# Fitting an antibody to a glutathione peroxidase

The surface this antibody covers is built mostly from loops, with parts of helices and strands alongside, and it mixes hydrophobic side chains with charged ones. It belongs to a glutathione peroxidase from Oceanospirillaceae, possibly just one domain of that protein.

Target sequence: MSDKPELPNQLSVNPKSKFYAEEYFEHEIGIRLNGKERNDVEEYCISEGWVKISSPVAKDRFGRPMLVKLKGTVEAYYK

Starting antibody Fv: VH: EVQLVESGGGLVKPGGSLKLSCAASGFDFGWNYMSWVRQTPEKRLEWVAMINIDGSFSYYPDSVKGRFTISRDNAKNTLYLQMSSLRSEDTAMYYCARQRGTTYIDYWGQGTLVTVSA VL: DIQMTQSPASQSASLGESVTITCLASQTIGNEVAWYQQKPGKSPQLLIYAADKLADGVPSRFSGSGSGTKFSFKISSLQAEDFVSYYCQQYLSAYETFGGGTKLEIK

Modelled complex:
């Protein structure tokens, strides 16, 4: 019996997102963008080919970092 | 099973320093925001630090800004709080917390007691 | 700074009764409120988020409501284990704040 569900096309760490799904965070997930591992991905979408990361400089009026979309080939896997 | 285990609390004189650690297990530590929340002897809850998934951003209320530093080591699944210039009003139980993005806390550790007294 | 004013600070009630605890925010915060339970000698535990959504495993006798600035937390049909402390929290701002707490005591 498999103990790791198949990773979805799109997943977010933000509980306000409709792509937030708590069951996927029980196991360590790796994300690559254009073949390079990233540790700063807050949301990904494989079919549309992007990741979202926190902006290093921009924050909204409530202090939350604004997200920046980076396009490319996205791979998600269990480590 | 999610576990958050704090350590490093103790008795310290005003002006002193302490470093708290929080060992995390049972979840993907590197894909979770983390925070420190303290509970005063009067039972008030006060958020004191939050850190994003890779440690590139950290947040502090004015009461501790410049004195406290949150950090994380994702390879060791460990969260830290470096406290300096400690004051008597910093006396509290310090909880390590799993933060859902910049929103609510869904899991709290057991706490570690910090007492600042002459 | 968003202040959360929680009332009452303490409340007595009997088994089987219902109680309501209130938090008032100093500015509108939409539905960005969580409620926590804290048993003596233990850390807080999440009960409700987004003002009215129950966390997994939380009994249905707990409920939340409100939007904007006024938020209510209700326990229906009080059981012995419910006579503990409760806290609200706003998370509209990354600079999060908690209410002062409510201790619920058995009559």
């Amino acid at each position: 019996m498999s103990d790791k569900p198949e990773l979805p096309n799109q997943l977010s760490v933000n509980p306000k997102s409709k792509f937030y799904a708590e069951e996927y965070f029980e196991h360590e997930i790796g994300i690559r963008l254009n073949g390079k591992e990233r540790n700063d991905v807050e949301e990904y979408c494989i079919s549309e080919g992007w990741v979202k990361i926190s902006s290093p400089v921009a924050k909204d009026r409530f202090g939350r970092p604004m997200l920046v979309k980076l396009k490319g080939t996205v791979e998600a896997y269990y480590k | 099973e999610v576990q958050l285990v704090e350590s490093g609390g103790g008795l310290v004189k005003p002006g002193g320093s302490l470093k708290l650690s929080c060992a995390a297990s049972g979840f993907d530590f590197g894909w979770n925001y983390m925070s420190w929340v303290r509970q005063t002897p009067e039972k008030r809850l006060e958020w004191v630090a939050m850190i994003n998934i890779d440690g590139s951003f950290s947040y502090y209320p004015d009461s501790v800004k410049g004195r406290f530093t949150i950090s994380r080591d994702n390879a060791k699944n460990t969260l830290y709080l470096q406290m300096s210039s400690l004051r008597s009003e910093d006396t509290a139980m310090y909880y390590c917390a799993r933060q859902r993005g910049t929103t609510y806390i869904d899991y709290w550790g057991q706490g570690t007691l910090v007492t600042v007294s002459a | 700074d968003i202040q959360m004013t929680q009332s009452p600070a303490s409340q007595s009630a009997s088994l089987g009764e219902s109680v309501t605890i209130t938090c008032l925010a100093s500015q509108t915060i939409g539905n960005e409120v969580a409620w926590y339970q804290q048993k003596p000698g233990k850390s807080p535990q999440l009960l409700i988020y987004a003002a009215d959504k129950l966390a997994d495993g939380v009994p249905s006798r707990f409920s939340g409501s409100g939007s904007g600035t006024k938020f209510s937390f209700k326990i229906s049909s009080l059981q012995a284990e419910d006579f503990v402390s409760y806290y609200c929290q706003q998370y509209l701002s990354a600079y999060e704040t908690f209410g002062g707490g409510t201790k619920l005591e058995i009559k």

Binder residues carry H: for the heavy chain or L: for the light chain, and target residues have no prefix. Numbering is sequential along each chain. All structures and binding outcomes here are computed, not measured. Each design is built on and compared with the reference, the best design so far.

## Design 1: R to D at position H:98, T to A at position H:102

Problem: Are these heavy CDR3 changes good or bad for binding?

Solution: Very bad, the prediction says. H:T102 hydrogen-bonds to and rests against R64, while H:R98 has no steady target contact. With the hydroxyl removed and the charge reversed, the antibody cannot be placed reliably. Either change could be responsible.

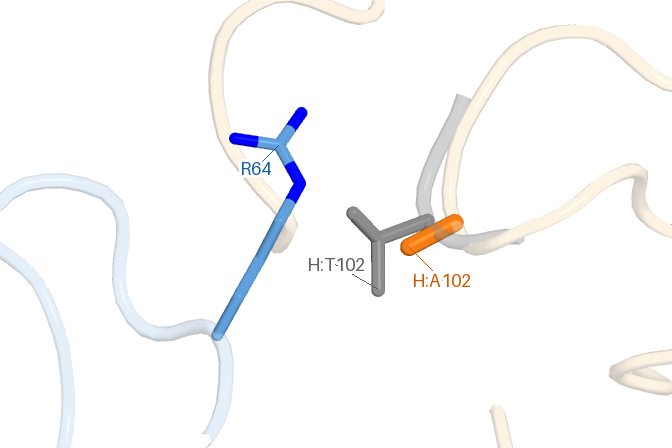
T to A at position H:102 beside R64, with the old side chain gray, the new one orange and target residues blue. Each close-up shows one of several predicted models, with close polar atoms joined by dashes; some don't hold up in repeat predictions, and the text doesn't count them.

## Design 2: D to P at position H:106

Problem: Would this heavy CDR3 change be a step backward?

Solution: Yes, predicted binding worsens. H:D106 sits near the like-charged E22, whereas proline makes no steady contact. Removing that repulsion ought to help, but the backbone hydrogen bond from H:106's distant partner in binding, L:L92, to R64 also disappears. Proline's rigid ring may distort the loop and shift the fit.

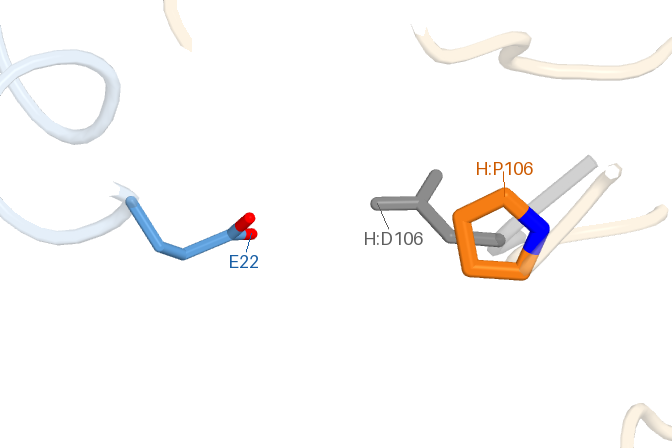
D to P at position H:106, shown with E22.

## Design 3: E to Y at position L:32

Problem: Would this light CDR1 change be a gain or a loss?

Solution: A predicted loss. L:E32 forms a salt bridge with K16, and the tyrosine version finds no dependable binding position. A bulky, neutral ring is probably a poor substitute for an acid facing lysine.

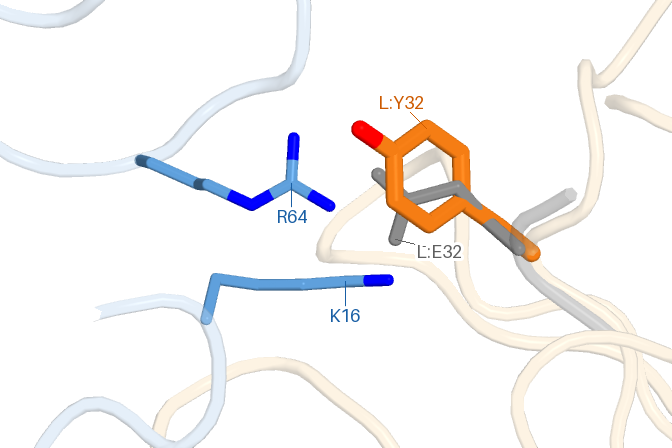
E to Y at position L:32, shown with K16 and R64.

## Design 4: R to S at position H:98

Problem: Is binding diminished with this heavy CDR3 change alone?

Solution: Yes, severely so in the prediction. H:R98 has no steady hold on the target, yet serine leaves the complex uncertain, as in design 1. Contacts don't explain this; the arginine may support the loop's shape.

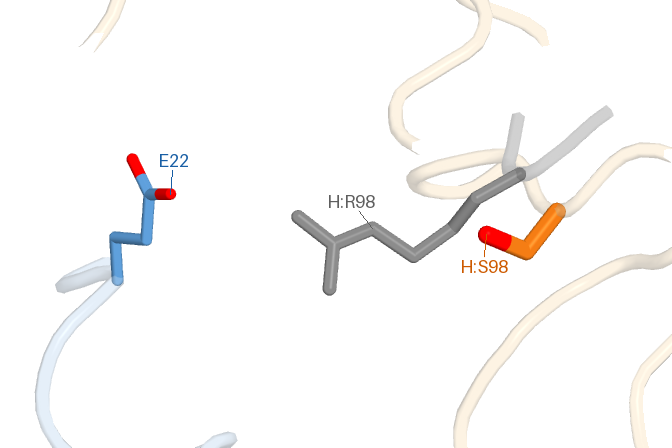
R to S at position H:98, shown with E22.

## Design 5: F to T at position H:57, L to I at position L:92

Problem: Are these heavy CDR2 and light CDR3 changes good or bad for binding?

Solution: Neither, as modelled. H:F57 lies against S54, S55, P56, K59 and P65, and threonine gives up that patch. L:I92 keeps leucine's contacts with F62 and R64. New contacts, including a hydrogen bond from L:S93 to the F62 backbone, may compensate. The reference stays.

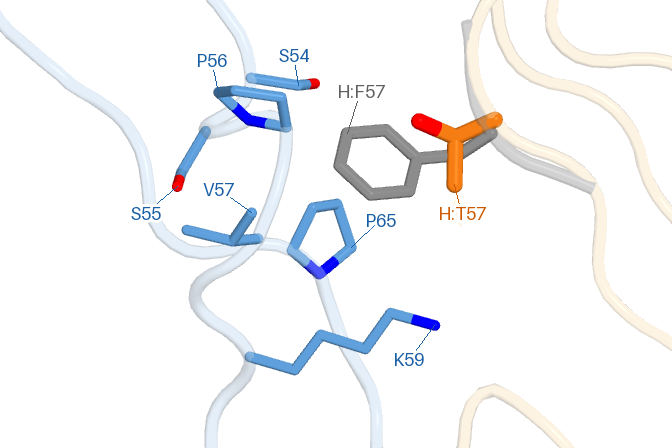
F to T at position H:57, shown with S54, S55, P56, V57, K59 and P65.

## Design 6: G to S at position H:101

Problem: Would this heavy CDR3 change set the binder back?

Solution: No, it is a predicted step forward. Glycine only grazes V13 and P15, while serine settles against N14. A small polar side chain seems to fill spare room beside this target loop. This design becomes the reference.

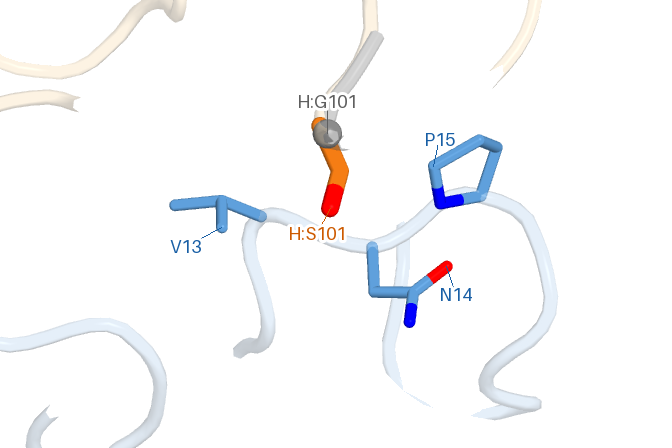
G to S at position H:101, shown with V13, N14 and P15.

## Design 7: Y to L at position H:33, F to L at position H:57

Problem: Would these heavy CDR1 and CDR2 changes be a gain or a loss?

Solution: A large predicted loss. H:Y33 leans on E42 and hydrogen-bonds to it, and H:F57 covers the patch around P56. With both leucines, no convincing complex emerges. Design 5 tolerates losing the phenylalanine, so suspicion falls on the missing tyrosine hydroxyl, though neither leucine is tested alone.

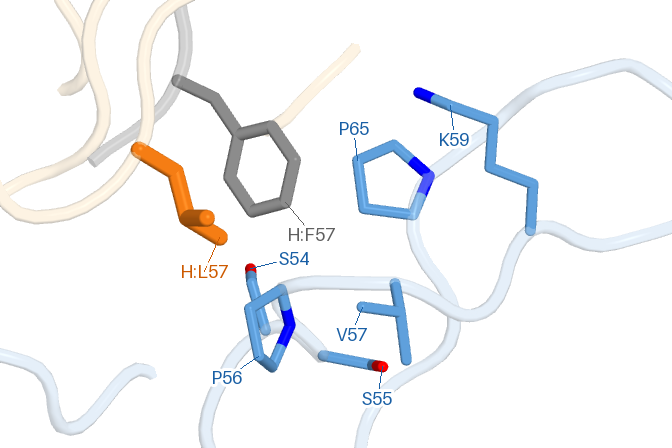
F to L at position H:57, shown with S54, S55, P56, V57, K59 and P65.

## Design 8: D to G at position H:28, E to D at position L:32

Problem: Is binding diminished by changing both CDR1 loops this way?

Solution: No, predicted binding is enhanced. H:G28 keeps the backbone hydrogen bond to F25 but sheds aspartate's contacts with H27, E28 and I29. H:F29 now hydrogen-bonds through its backbone to E28, and H:W31 bonds to the I29 backbone while leaving L11 and V41. The shorter L:D32 retains the salt bridge to K16 but drops one to R64.

Removing an acid near E28 may let the heavy loop settle, but the credit cannot be divided. Both changes enter the reference.

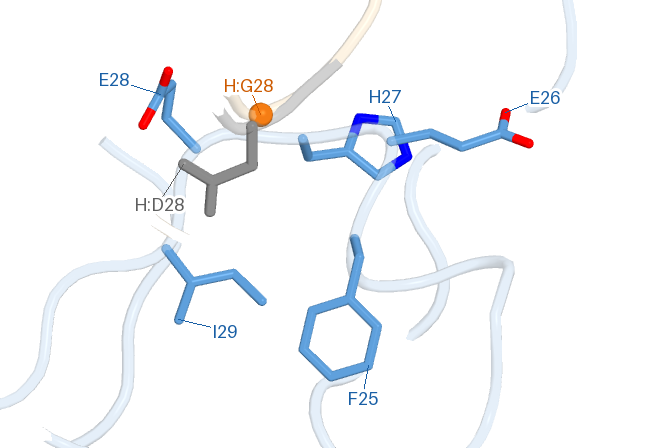
D to G at position H:28, shown with F25, E26, H27, E28 and I29.

## Design 9: L to I at position L:92

Problem: Is this light CDR3 change, on its own, good or bad for binding?

Solution: Neither, by prediction. Both isomers touch F62, and the hydrogen bond to R64 comes from the backbone, so side-chain branching apparently matters little. Leucine stays.

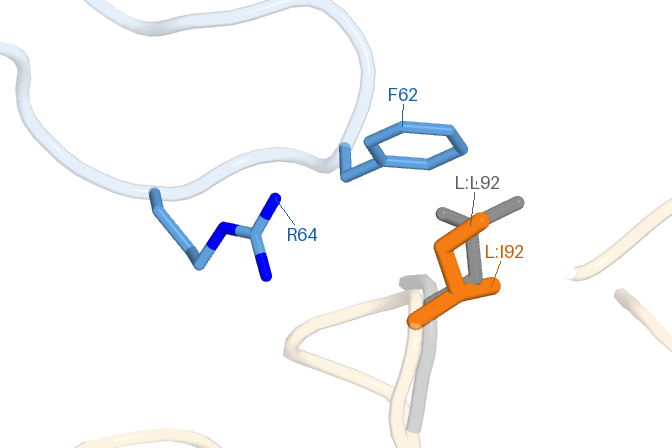
L to I at position L:92, shown with F62 and R64.

## Design 10: G to Y at position H:26

Problem: Would this heavy CDR1 change be a step backward?

Solution: No, the prediction is more like standing still. Glycine and tyrosine both merely brush E26, so the ring seems to find nothing to grip. Glycine stays.

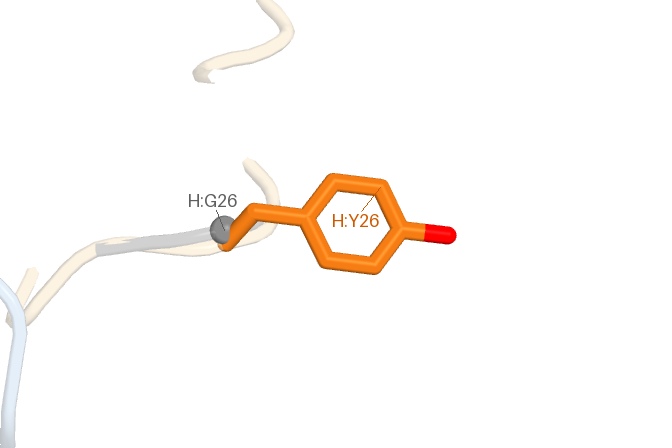
G to Y at position H:26, with no target residue close enough to draw.

## Design 11: G to S at position H:28

Problem: Would this heavy CDR1 change be a gain or a loss?

Solution: Neither one, as computed. Serine keeps the backbone bond to F25, nestles against F25 and E28, and hydrogen-bonds to E28 and the H27 backbone. Why these additions bring no benefit is unclear. The reference keeps glycine.

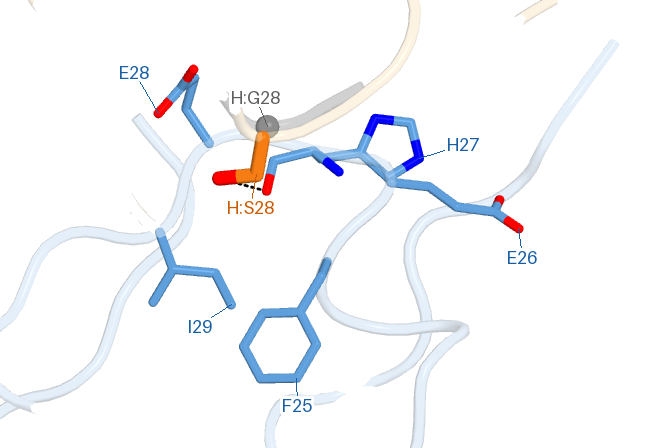
G to S at position H:28, shown with F25, E26, H27, E28 and I29.

## Design 12: I to V at position H:53

Problem: Is binding diminished in this heavy CDR2 variant?

Solution: No, predicted binding is undiminished. Isoleucine touches D40 and V41, while valine reaches only D40. H:W31 picks up V41, perhaps offsetting the trim. Isoleucine stays.

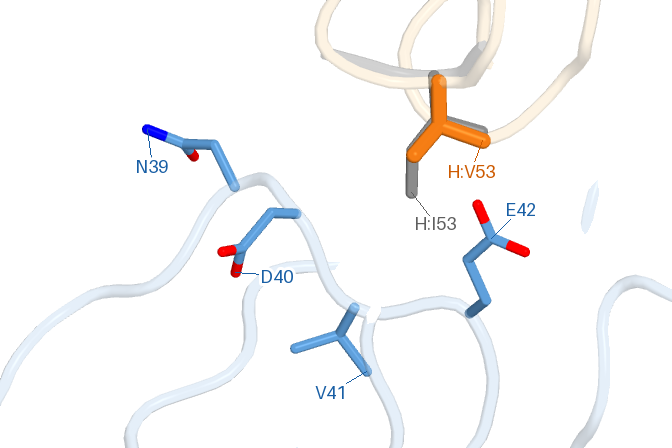
I to V at position H:53, shown with N39, D40, V41 and E42.

## Design 13: F to Y at position H:27

Problem: Is this heavy CDR1 change good or bad for binding?

Solution: Neither, the model suggests. Both rings only skim F25, E26 and E28, and the added hydroxyl finds no target partner. The reference is unchanged.

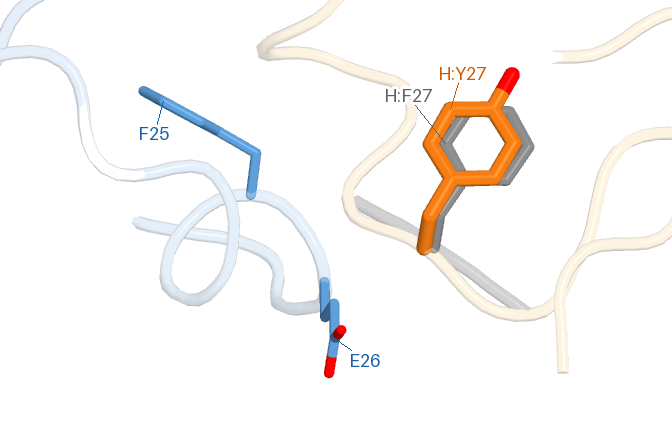
F to Y at position H:27, shown with F25 and E26.

## Design 14: Y to W at position H:104

Problem: Would this heavy CDR3 change be a setback?

Solution: No, predicted binding holds level. Either ring rests on P15, in keeping with proline's liking for aromatic faces. H:R100 gains contact with E22 as H:S101 loses N14. Tyrosine stays.

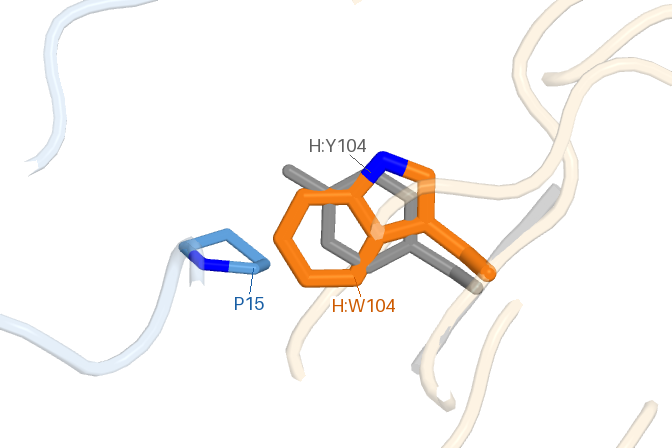
Y to W at position H:104, shown with P15.

## Design 15: I to Y at position H:53

Problem: Would this heavy CDR2 change be a gain or a loss?

Solution: A large loss, as modelled. Tyrosine trades isoleucine's contacts with D40 and V41 for V13 and E42. Meanwhile H:Y33 loses its hold on E42, hydrogen bond included, and H:S101 leaves N14. The ring appears to crowd its neighbors where isoleucine and valine fit.

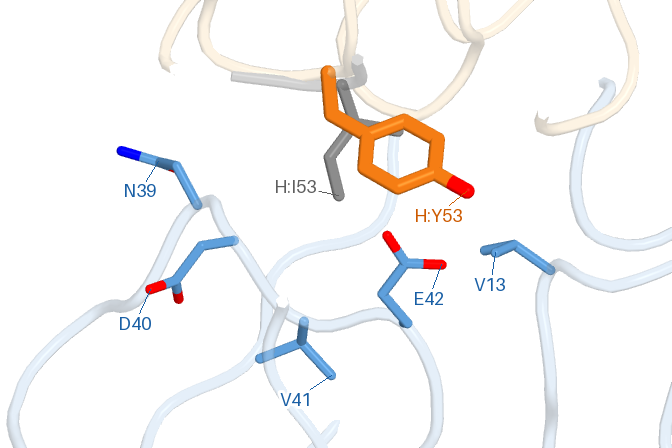
I to Y at position H:53, shown with V13, N39, D40, V41 and E42.

## Design 16: N to A at position H:32

Problem: Is binding diminished in this heavy CDR1 variant?

Solution: No, it is predicted to improve. Asparagine hardly reaches F25, and alanine has no steady target contact. However, H:W31 regains V41, H:D54 meets N39 and H:S101 reaches V13. The smaller side chain may let the surrounding loops seat more closely. This change is kept.

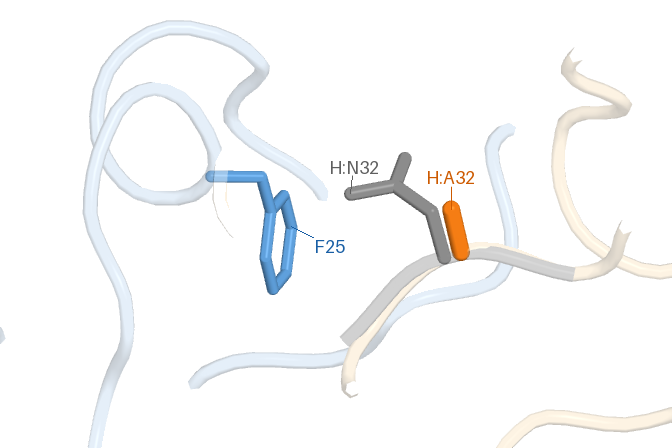
N to A at position H:32, shown with F25.

## What this target wants

The best design is design 16, with far better predicted binding than the start. It carries D to G at position H:28, N to A at position H:32, G to S at position H:101 and E to D at position L:32.

Final sequences: VH: EVQLVESGGGLVKPGGSLKLSCAASGFGFGWAYMSWVRQTPEKRLEWVAMINIDGSFSYYPDSVKGRFTISRDNAKNTLYLQMSSLRSEDTAMYYCARQRSTTYIDYWGQGTLVTVSA VL: DIQMTQSPASQSASLGESVTITCLASQTIGNDVAWYQQKPGKSPQLLIYAADKLADGVPSRFSGSGSGTKFSFKISSLQAEDFVSYYCQQYLSAYETFGGGTKLEIK

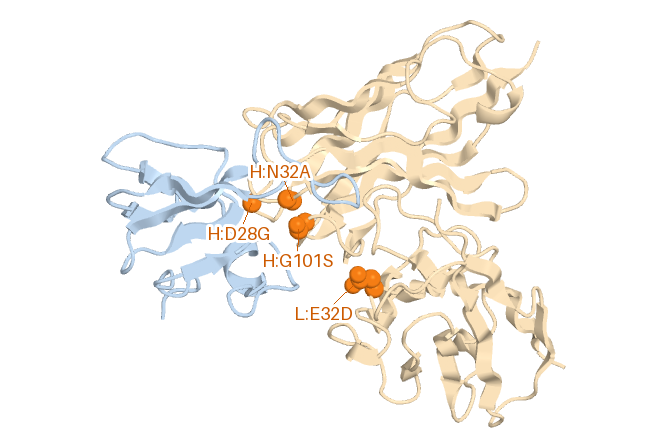
The final complex, with the target pale blue, the binder pale orange and side chains that differ from the start as orange spheres.

In the modelled interface, H:W31 covers the hydrophobic patch of V13, F25, I29, I31 and V41, and H:Y33 hydrogen-bonds to E42. Heavy CDR3 lies along the target loop from V13 to K16. Backbone hydrogen bonds secure the edges, from H:28 through H:30 to F25 and E28, and from L:92 and L:94 to R64 and F62.

The predictions favor small residues at H:28 and H:32, serine at H:101, a modest aliphatic side chain at H:53, an aromatic ring on P15 at H:104, and an acid facing K16 at L:32. They tolerate the swaps tried at H:26, H:27 and L:92. They disfavor tyrosine at H:53 or L:32, proline at H:106, leucines at H:33 and H:57 together, and replacing H:R98, even though it makes no steady contact with the target.